The surface that this binder covers on holo-[acyl-carrier-protein] synthase, from an unclassified Spiroplasma, is formed by helices, a short stretch of strand and neighbouring loops. It combines aromatic side chains with charged ones of both signs. The binder is a helical miniprotein of 63 residues, altered by one replacement at a time, each made in the best design so far. All structures and binding effects described here are computed, and however plausible they seem, none has been measured.

Target sequence: MIKSGIDIIQVNRVSLEDSFVRKVLHEEEINMLNLKISVDEKKQFLAGRWAAKEAIFKAQNHTIGYNKFNIKLIDGQLKVESELKVNISLSISHEKEYAVALALVE

Starting binder sequence: SLKALLKVLKDPSDKIIVYNYIAHKYGPDHIPDISIEQFKEALIQVGYRIFGEDFDELLKEAQ

This is the structural model for those sequences.
Amino acid sequence: MIKSGIDIIQVNRVSLEDSFVRKVLHEEEINMLNLKISVDEKKQFLAGRWAAKEAIFKAQNHTIGYNKFNIKLIDGQLKVESELKVNISLSISHEKEYAVALALVE
Amino acid sequence: SLKALLKVLKDPSDKIIVYNYIAHKYGPDHIPDISIEQFKEALIQVGYRIFGEDFDELLKEAQ
């Protein structure tokens, strides 16, 4: 049975302060964030990752915190590393003002 | 209790996440009409999103 979750995040709702970033992002994702050049790119990345992790929560009720999910881009595909023992497929899309994410969990 | 929840979720960054959760669940920017019970539920849901399973112990210690 495939479960689905969707979330949308207003890009300007995110904070680039360390306290917010560390609650949402895995350490490896923080490294990716720091490689972004502009504030807008950083906020888009952070909003996308936040939307993705919320979409996972909506698809499958669990007790693993946001920053324990490490979302990687491998061969043009998003892959999720976590302690959650399920298969997760993610898609993230960005516009200037919003990030949207779809999670499919089986 | 509400007091314990607010002790654990005291950072300004926690409030950003709580606000977003409430806005998405109950309607954007129309927060003033949610009940105390809905607010407590939002804090619980956000607590697990931030702290995972550690939230249970943090909440016990704050009671």
């Amino acid at each position: 049975m495939i479960k689905s979750g969707i979330d949308i995040i207003q890009v300007n709702r995110v904070s680039l302060e360390d306290s917010f970033v560390r609650k949402v992002l895995h350490e490896e994702e923080i490294n990716m964030l720091n490689l972004k050049i502009s504030v807008d790119e950083k906020k888009q990345f952070l909003a996308g990752r936040w939307a993705a992790k919320e979409a996972i929560f909506k698809a499958q009720n669990h007790t693993i915190g946001y920053n324990k999910f490490n979302i990687k881009l491998i061969d043009g595909q998003l892959k999720v590393e976590s302690e959650l023992k399920v298969n997760i497929s993610l898609s993230i899309s960005h516009e200037k003002e919003y990030a949207v994410a779809l999670a499919l969990v089986e | 209790s509400l007091k314990a929840l607010l002790k654990v979720l005291k950072d300004p960054s926690d409030k950003i996440i709580v606000y977003n959760y409430i806005a998405h669940k109950y309607g954007p920017d129309h927060i003033p009409d949610i009940s105390i019970e809905q607010f407590k539920e939002a804090l619980i849901q956000v607590g697990y999103r931030i702290f995972g399973e550690d939230f249970d112990e943090l909440l016990k210690e704050a009671q």

In the starting model, the binder's second helix lies across target F20 and W50, with polar contacts to target K23 at one end and D7 at the other. Its fourth and fifth helices meet a region that includes target E54, F57, T63 and Y66.

## Variant 1: R49I

Replacing R49 in the binder's fourth helix with isoleucine is predicted to be strongly deleterious. The arginine lies against target E54, F57 and Y66, forms a salt bridge with E54 and shares a backbone hydrogen bond with Y66. Isoleucine has neither its reach nor its charge, which may explain why the variant cannot be placed reliably on the target.

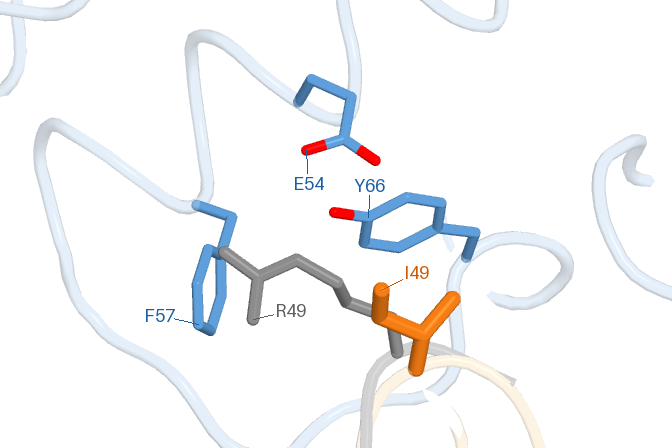
R49I beside target E54, F57 and Y66, with the old side chain in gray, the new one in orange and target residues in blue. The close-ups each come from a single predicted structure, whose polar contacts are dashed; a bond that most other predictions lack is treated as absent in the text.

## Variant 2: E53M

E53M, in the fifth helix, ranks far worse than the starting design. The glutamate rests against target T63 and makes two hydrogen bonds with it, one between backbones. With methionine, no dependable complex emerges. Losing a polar side chain may be responsible, since the backbone bond could in principle survive.

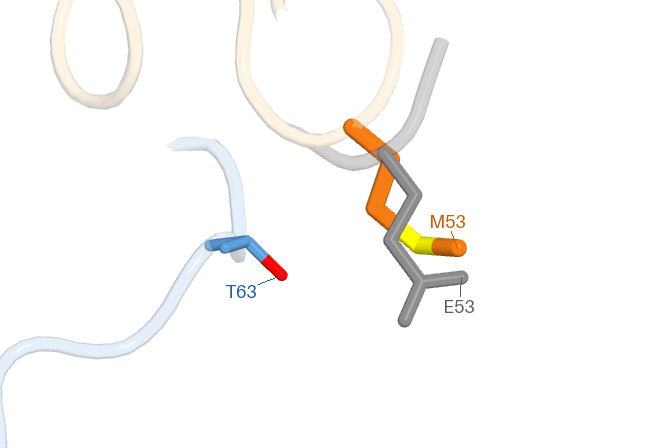
E53M next to target T63.

## Variant 3: H24S

H24S, in the second helix, is predicted to boost binding. Histidine hydrogen-bonds to target D7 and the backbone of I8, whereas serine bonds to target K58. Elsewhere, binder S13 loses contact with target S19, and binder N20 loses its hydrogen bond to target R13. A small hydroxyl group may fit this polar edge well enough to outweigh those losses. H24S is carried forward.

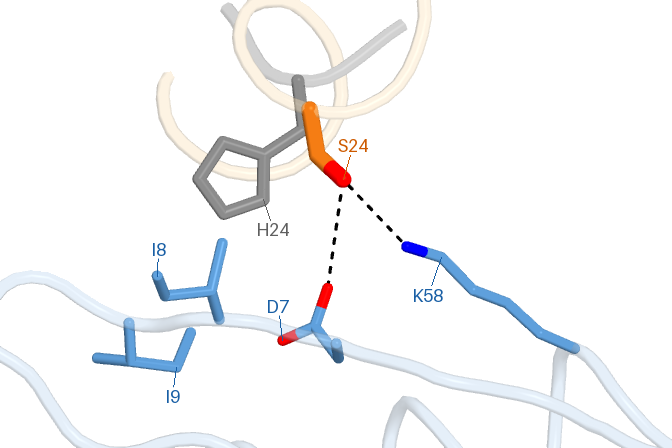
H24S with target D7, I8, I9 and K58.

## Variant 4: E41D

Shortening binder E41 to aspartate is predicted to be neutral. Neither residue makes a lasting contact with the target from this position in the fourth helix, and the negative charge is conserved. The replacement is not retained.

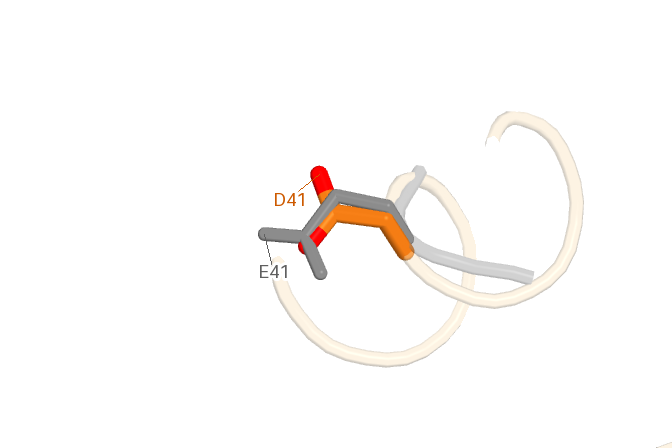
E41D, with no target residue near enough to be drawn.

## Variant 5: R49M

By the score, R49M is far inferior to the best design so far. Methionine is long and flexible, and might imitate the arginine's packing against target F57 and Y66, but it cannot form the salt bridge with target E54. The variant has no trustworthy binding mode, suggesting that a long nonpolar chain is insufficient here.

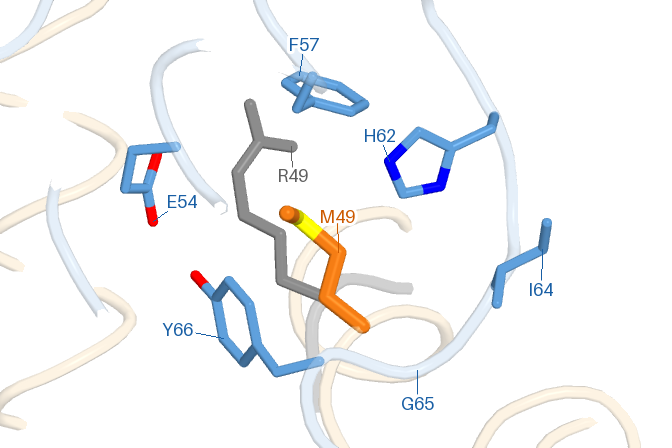
R49M among target E54, F57, Y66 and nearby residues.

## Variant 6: N20M

Methionine in place of binder N20 is predicted to diminish binding greatly. In the best design so far, this second-helix asparagine sits against target W50; after the replacement, the binder's placement becomes uncertain. Although methionine often suits aromatic neighbours, the charged target residues D7 and R13 are also close and may favor a polar group.

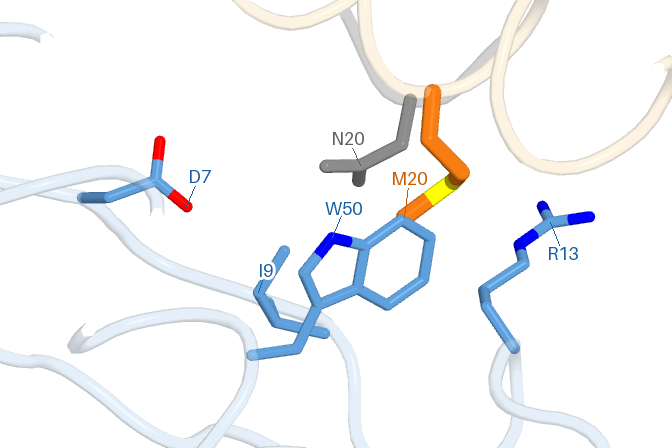
N20M with target D7, I9, R13 and W50.

## Variant 7: G52T

G52T, in the loop between the fourth and fifth helices, ranks far worse. The glycine only grazes target T63, I64 and G65, and the threonine variant yields no convincing complex. A branched side chain may crowd this close approach, or disfavor a backbone turn that glycine adopts easily.

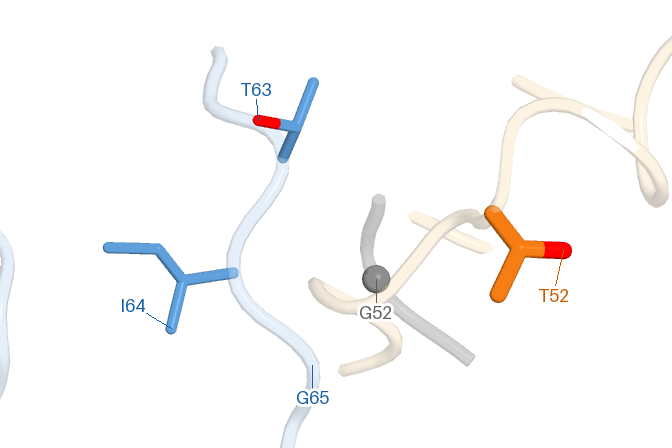
G52T laid onto the earlier design's pose, beside target T63, I64 and G65.

## Variant 8: R49Y

A large loss of binding is predicted for R49Y. Tyrosine could in principle pack with target F57 and Y66, as the arginine does, but its neutral hydroxyl cannot reproduce the ion pair with target E54. The modelled binder has no well-defined position on the target.

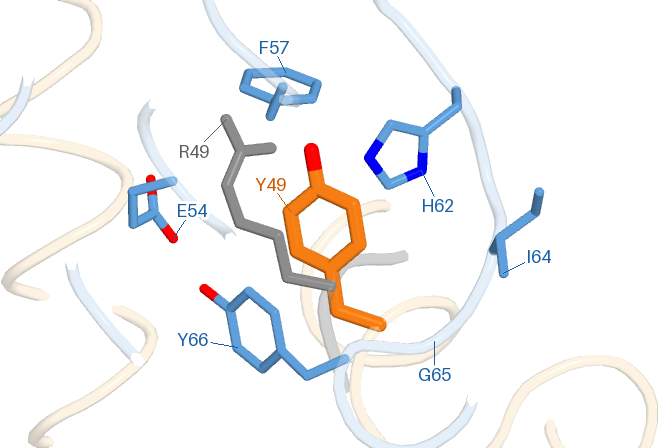
R49Y among target E54, F57, Y66 and nearby residues.

## Variant 9: R49F

R49F is also far inferior by the score. Phenylalanine offers the target's aromatic residues a nonpolar ring, yet no reliable arrangement replaces the arginine's contacts. Branched, flexible and aromatic replacements all lack a positive charge, so the salt bridge to target E54 is the likeliest common loss.

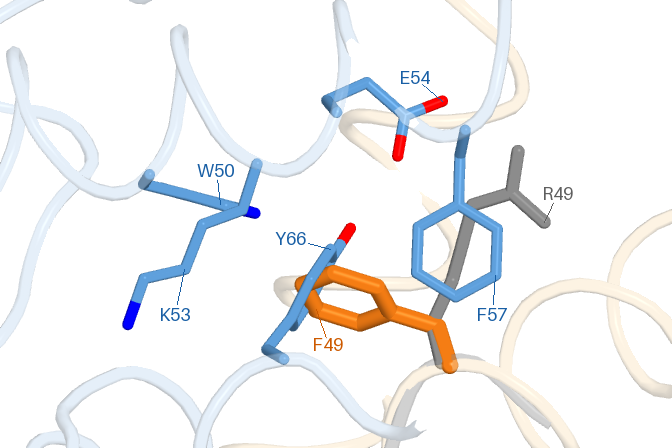
R49F laid onto the earlier design's pose, with target W50, K53, E54, F57 and Y66.

## Variant 10: S13R

With S13R, early in the second helix, the design ranks worse. Serine touches target F20 and hydrogen-bonds to target K23. Arginine keeps the F20 contact but exchanges that hydrogen bond for a salt bridge with target E17, while binder I17 gains contact with K23. The gains apparently do not compensate, perhaps because the lysine now has a positive neighbour in place of a bonding partner.

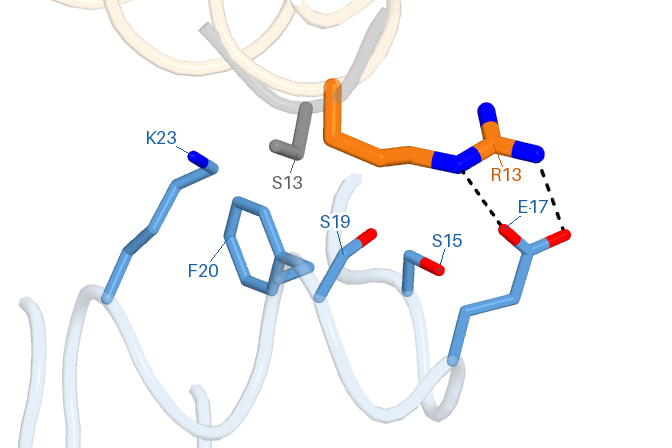
S13R with target S15, E17, S19, F20 and K23.

## Variant 11: E53K

The charge reversal E53K is predicted to be neutral and is not kept. In the best design so far, E53 holds target T63 only through a hydrogen bond between backbones, which lysine preserves. A negative charge therefore seems unnecessary. The contrast with methionine, tested before H24S was adopted, may reflect a preference for hydrophilic residues, but the contacts do not settle this.

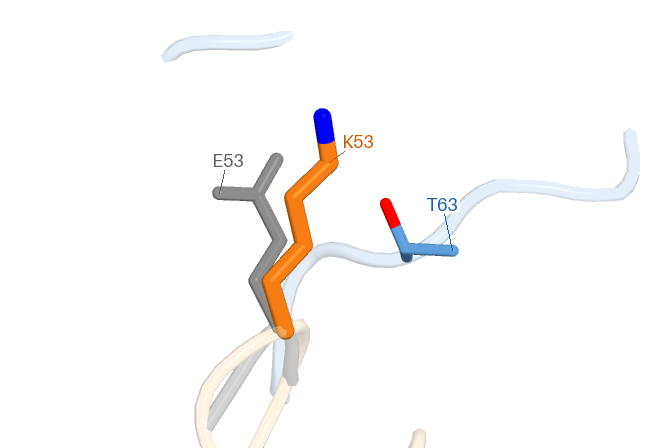
E53K next to target T63.

## Variant 12: D14M

D14M, in the second helix, is predicted to be highly deleterious. Aspartate forms a salt bridge with target K23, whereas methionine merely lies against that lysine. Since contact persists, the penalty probably reflects the lost charge pairing.

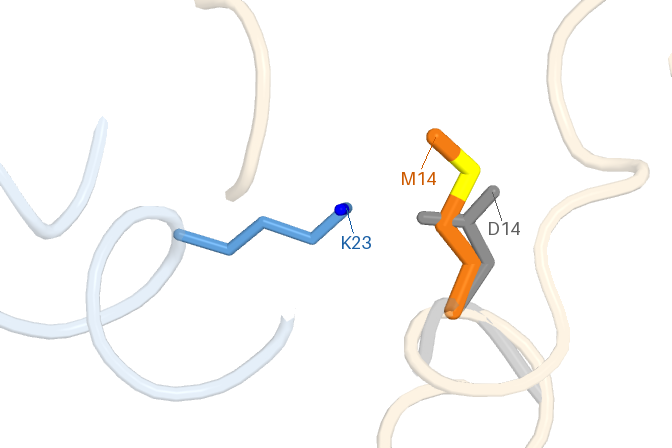
D14M next to target K23.

## Variant 13: G52S

Serine at binder position 52 ranks far worse than glycine. The light contact with target T63, I64 and G65 gives way to an uncertain placement of the binder. Serine is small and unbranched, so branching alone cannot account for the results here; the loop more likely needs glycine's backbone freedom or its lack of a side chain.

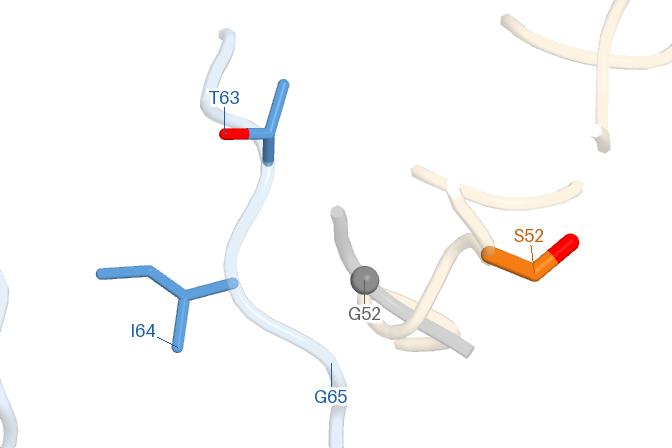
G52S laid onto the earlier design's pose, beside target T63, I64 and G65.

## Variant 14: I17V

I17V, in the second helix, is predicted to diminish binding sharply. Isoleucine nestles against target F20 and W50. Valine is only one carbon smaller, yet no credible docked structure results, which suggests that this aromatic patch needs to be closely filled.

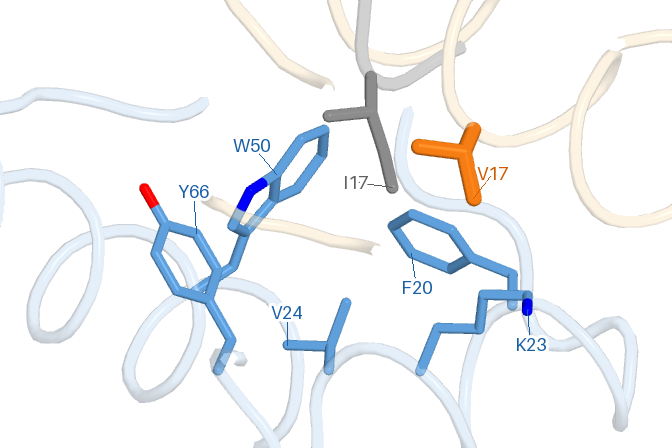
I17V with target F20, K23, V24, W50 and Y66.

## Variant 15: I50E

The score places I50E, in the fourth helix, far below the best design so far. Isoleucine contacts target K23, presumably along the lysine's hydrocarbon stem. Glutamate might be expected to pair with the lysine's charge, but the variant finds no dependable position. The cost of partly burying a carboxylate is a possible cause.

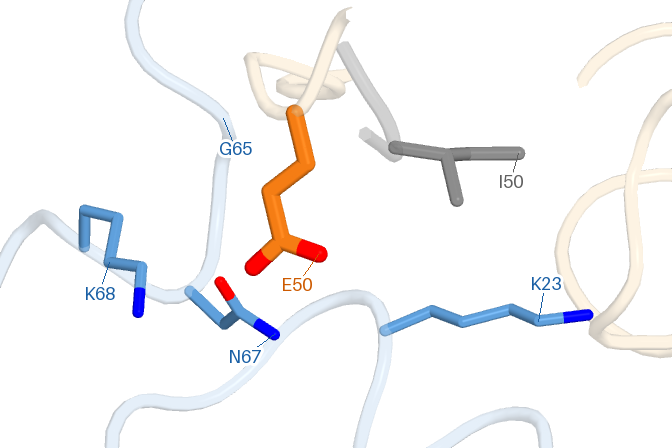
I50E laid onto the earlier design's pose, with target K23, G65, N67 and K68.

## Variant 16: I22L

I22L, in the second helix, is superior by the score and joins H24S in the best design so far. Neither side chain touches the target consistently, so the contacts do not explain the gain. Leucine generally favors helices more than isoleucine does, and may steady the binder's own fold.

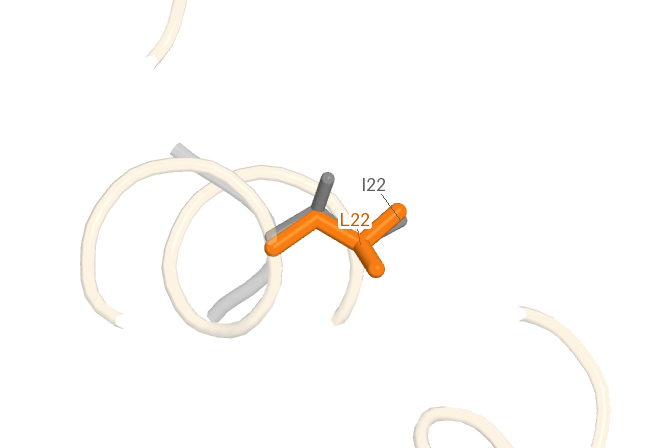
I22L, with no target residue near enough to be drawn.

## Variant 17: N20H

N20H is predicted to be beneficial and is retained. Where asparagine contacts only target W50, histidine keeps that contact, reaches target D7 and I9, and hydrogen-bonds to D7. Its ring offers both a packing surface and polar nitrogens. Given the result with methionine, this combination probably matters more than added size alone.

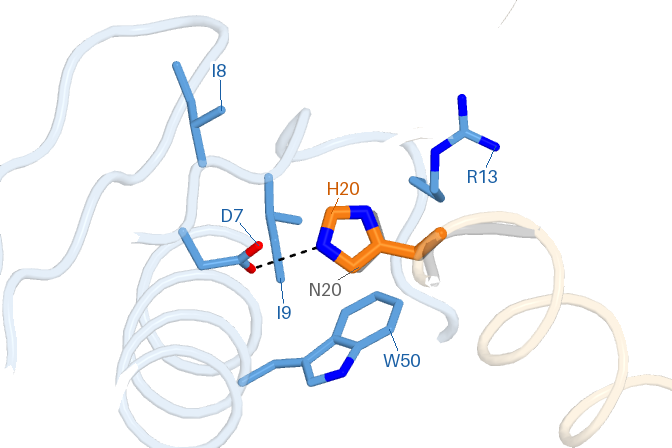
N20H with target D7, I8, I9, R13 and W50.

## The final design and the target's preferences

The best design overall carries H24S, I22L and N20H. It ranks far better than the starting design, and its interface is predicted with confidence.

Final binder sequence: SLKALLKVLKDPSDKIIVYHYLASKYGPDHIPDISIEQFKEALIQVGYRIFGEDFDELLKEAQ

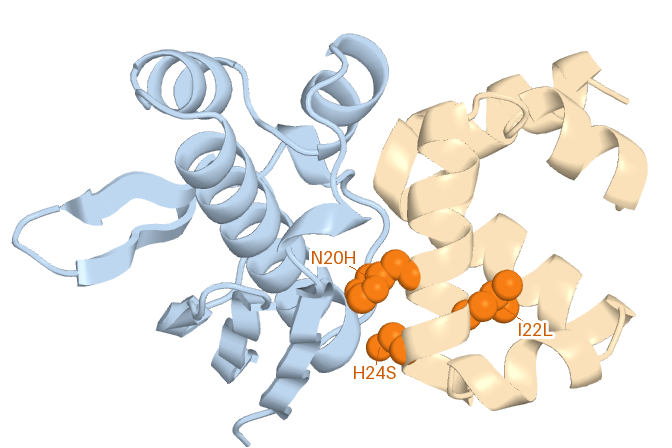
The whole final complex, with the target in pale blue, the binder in pale orange and the side chains that differ from the start as orange spheres.

The predictions favor a second helix that fits the target's aromatic patch closely. Binder I17 contacts target F20, W50 and Y66 in the final model, with the untested I16 beside it, and trimming it to valine is strongly disfavored. Further along, polar side chains are preferred: histidine at binder position 20 bonds to target D7, and serine at 24 bonds to both D7 and K58 in the final model. Away from the interface, leucine is preferred to isoleucine at binder position 22.

Target K23 appears best served by a mixture of partners: salt bridges from binder D14 and the untested D11, a hydrogen bond from S13, and nonpolar contact from I50. Around target E54 and the T63 loop, the predictions favor arginine at binder position 49 and glycine at 52, while position 53 accepts glutamate or lysine. They argue against uncharged replacements for binder R49 or D14, methionine at 20 or 53, arginine at 13, glutamate at 50, and even a small side chain at 52.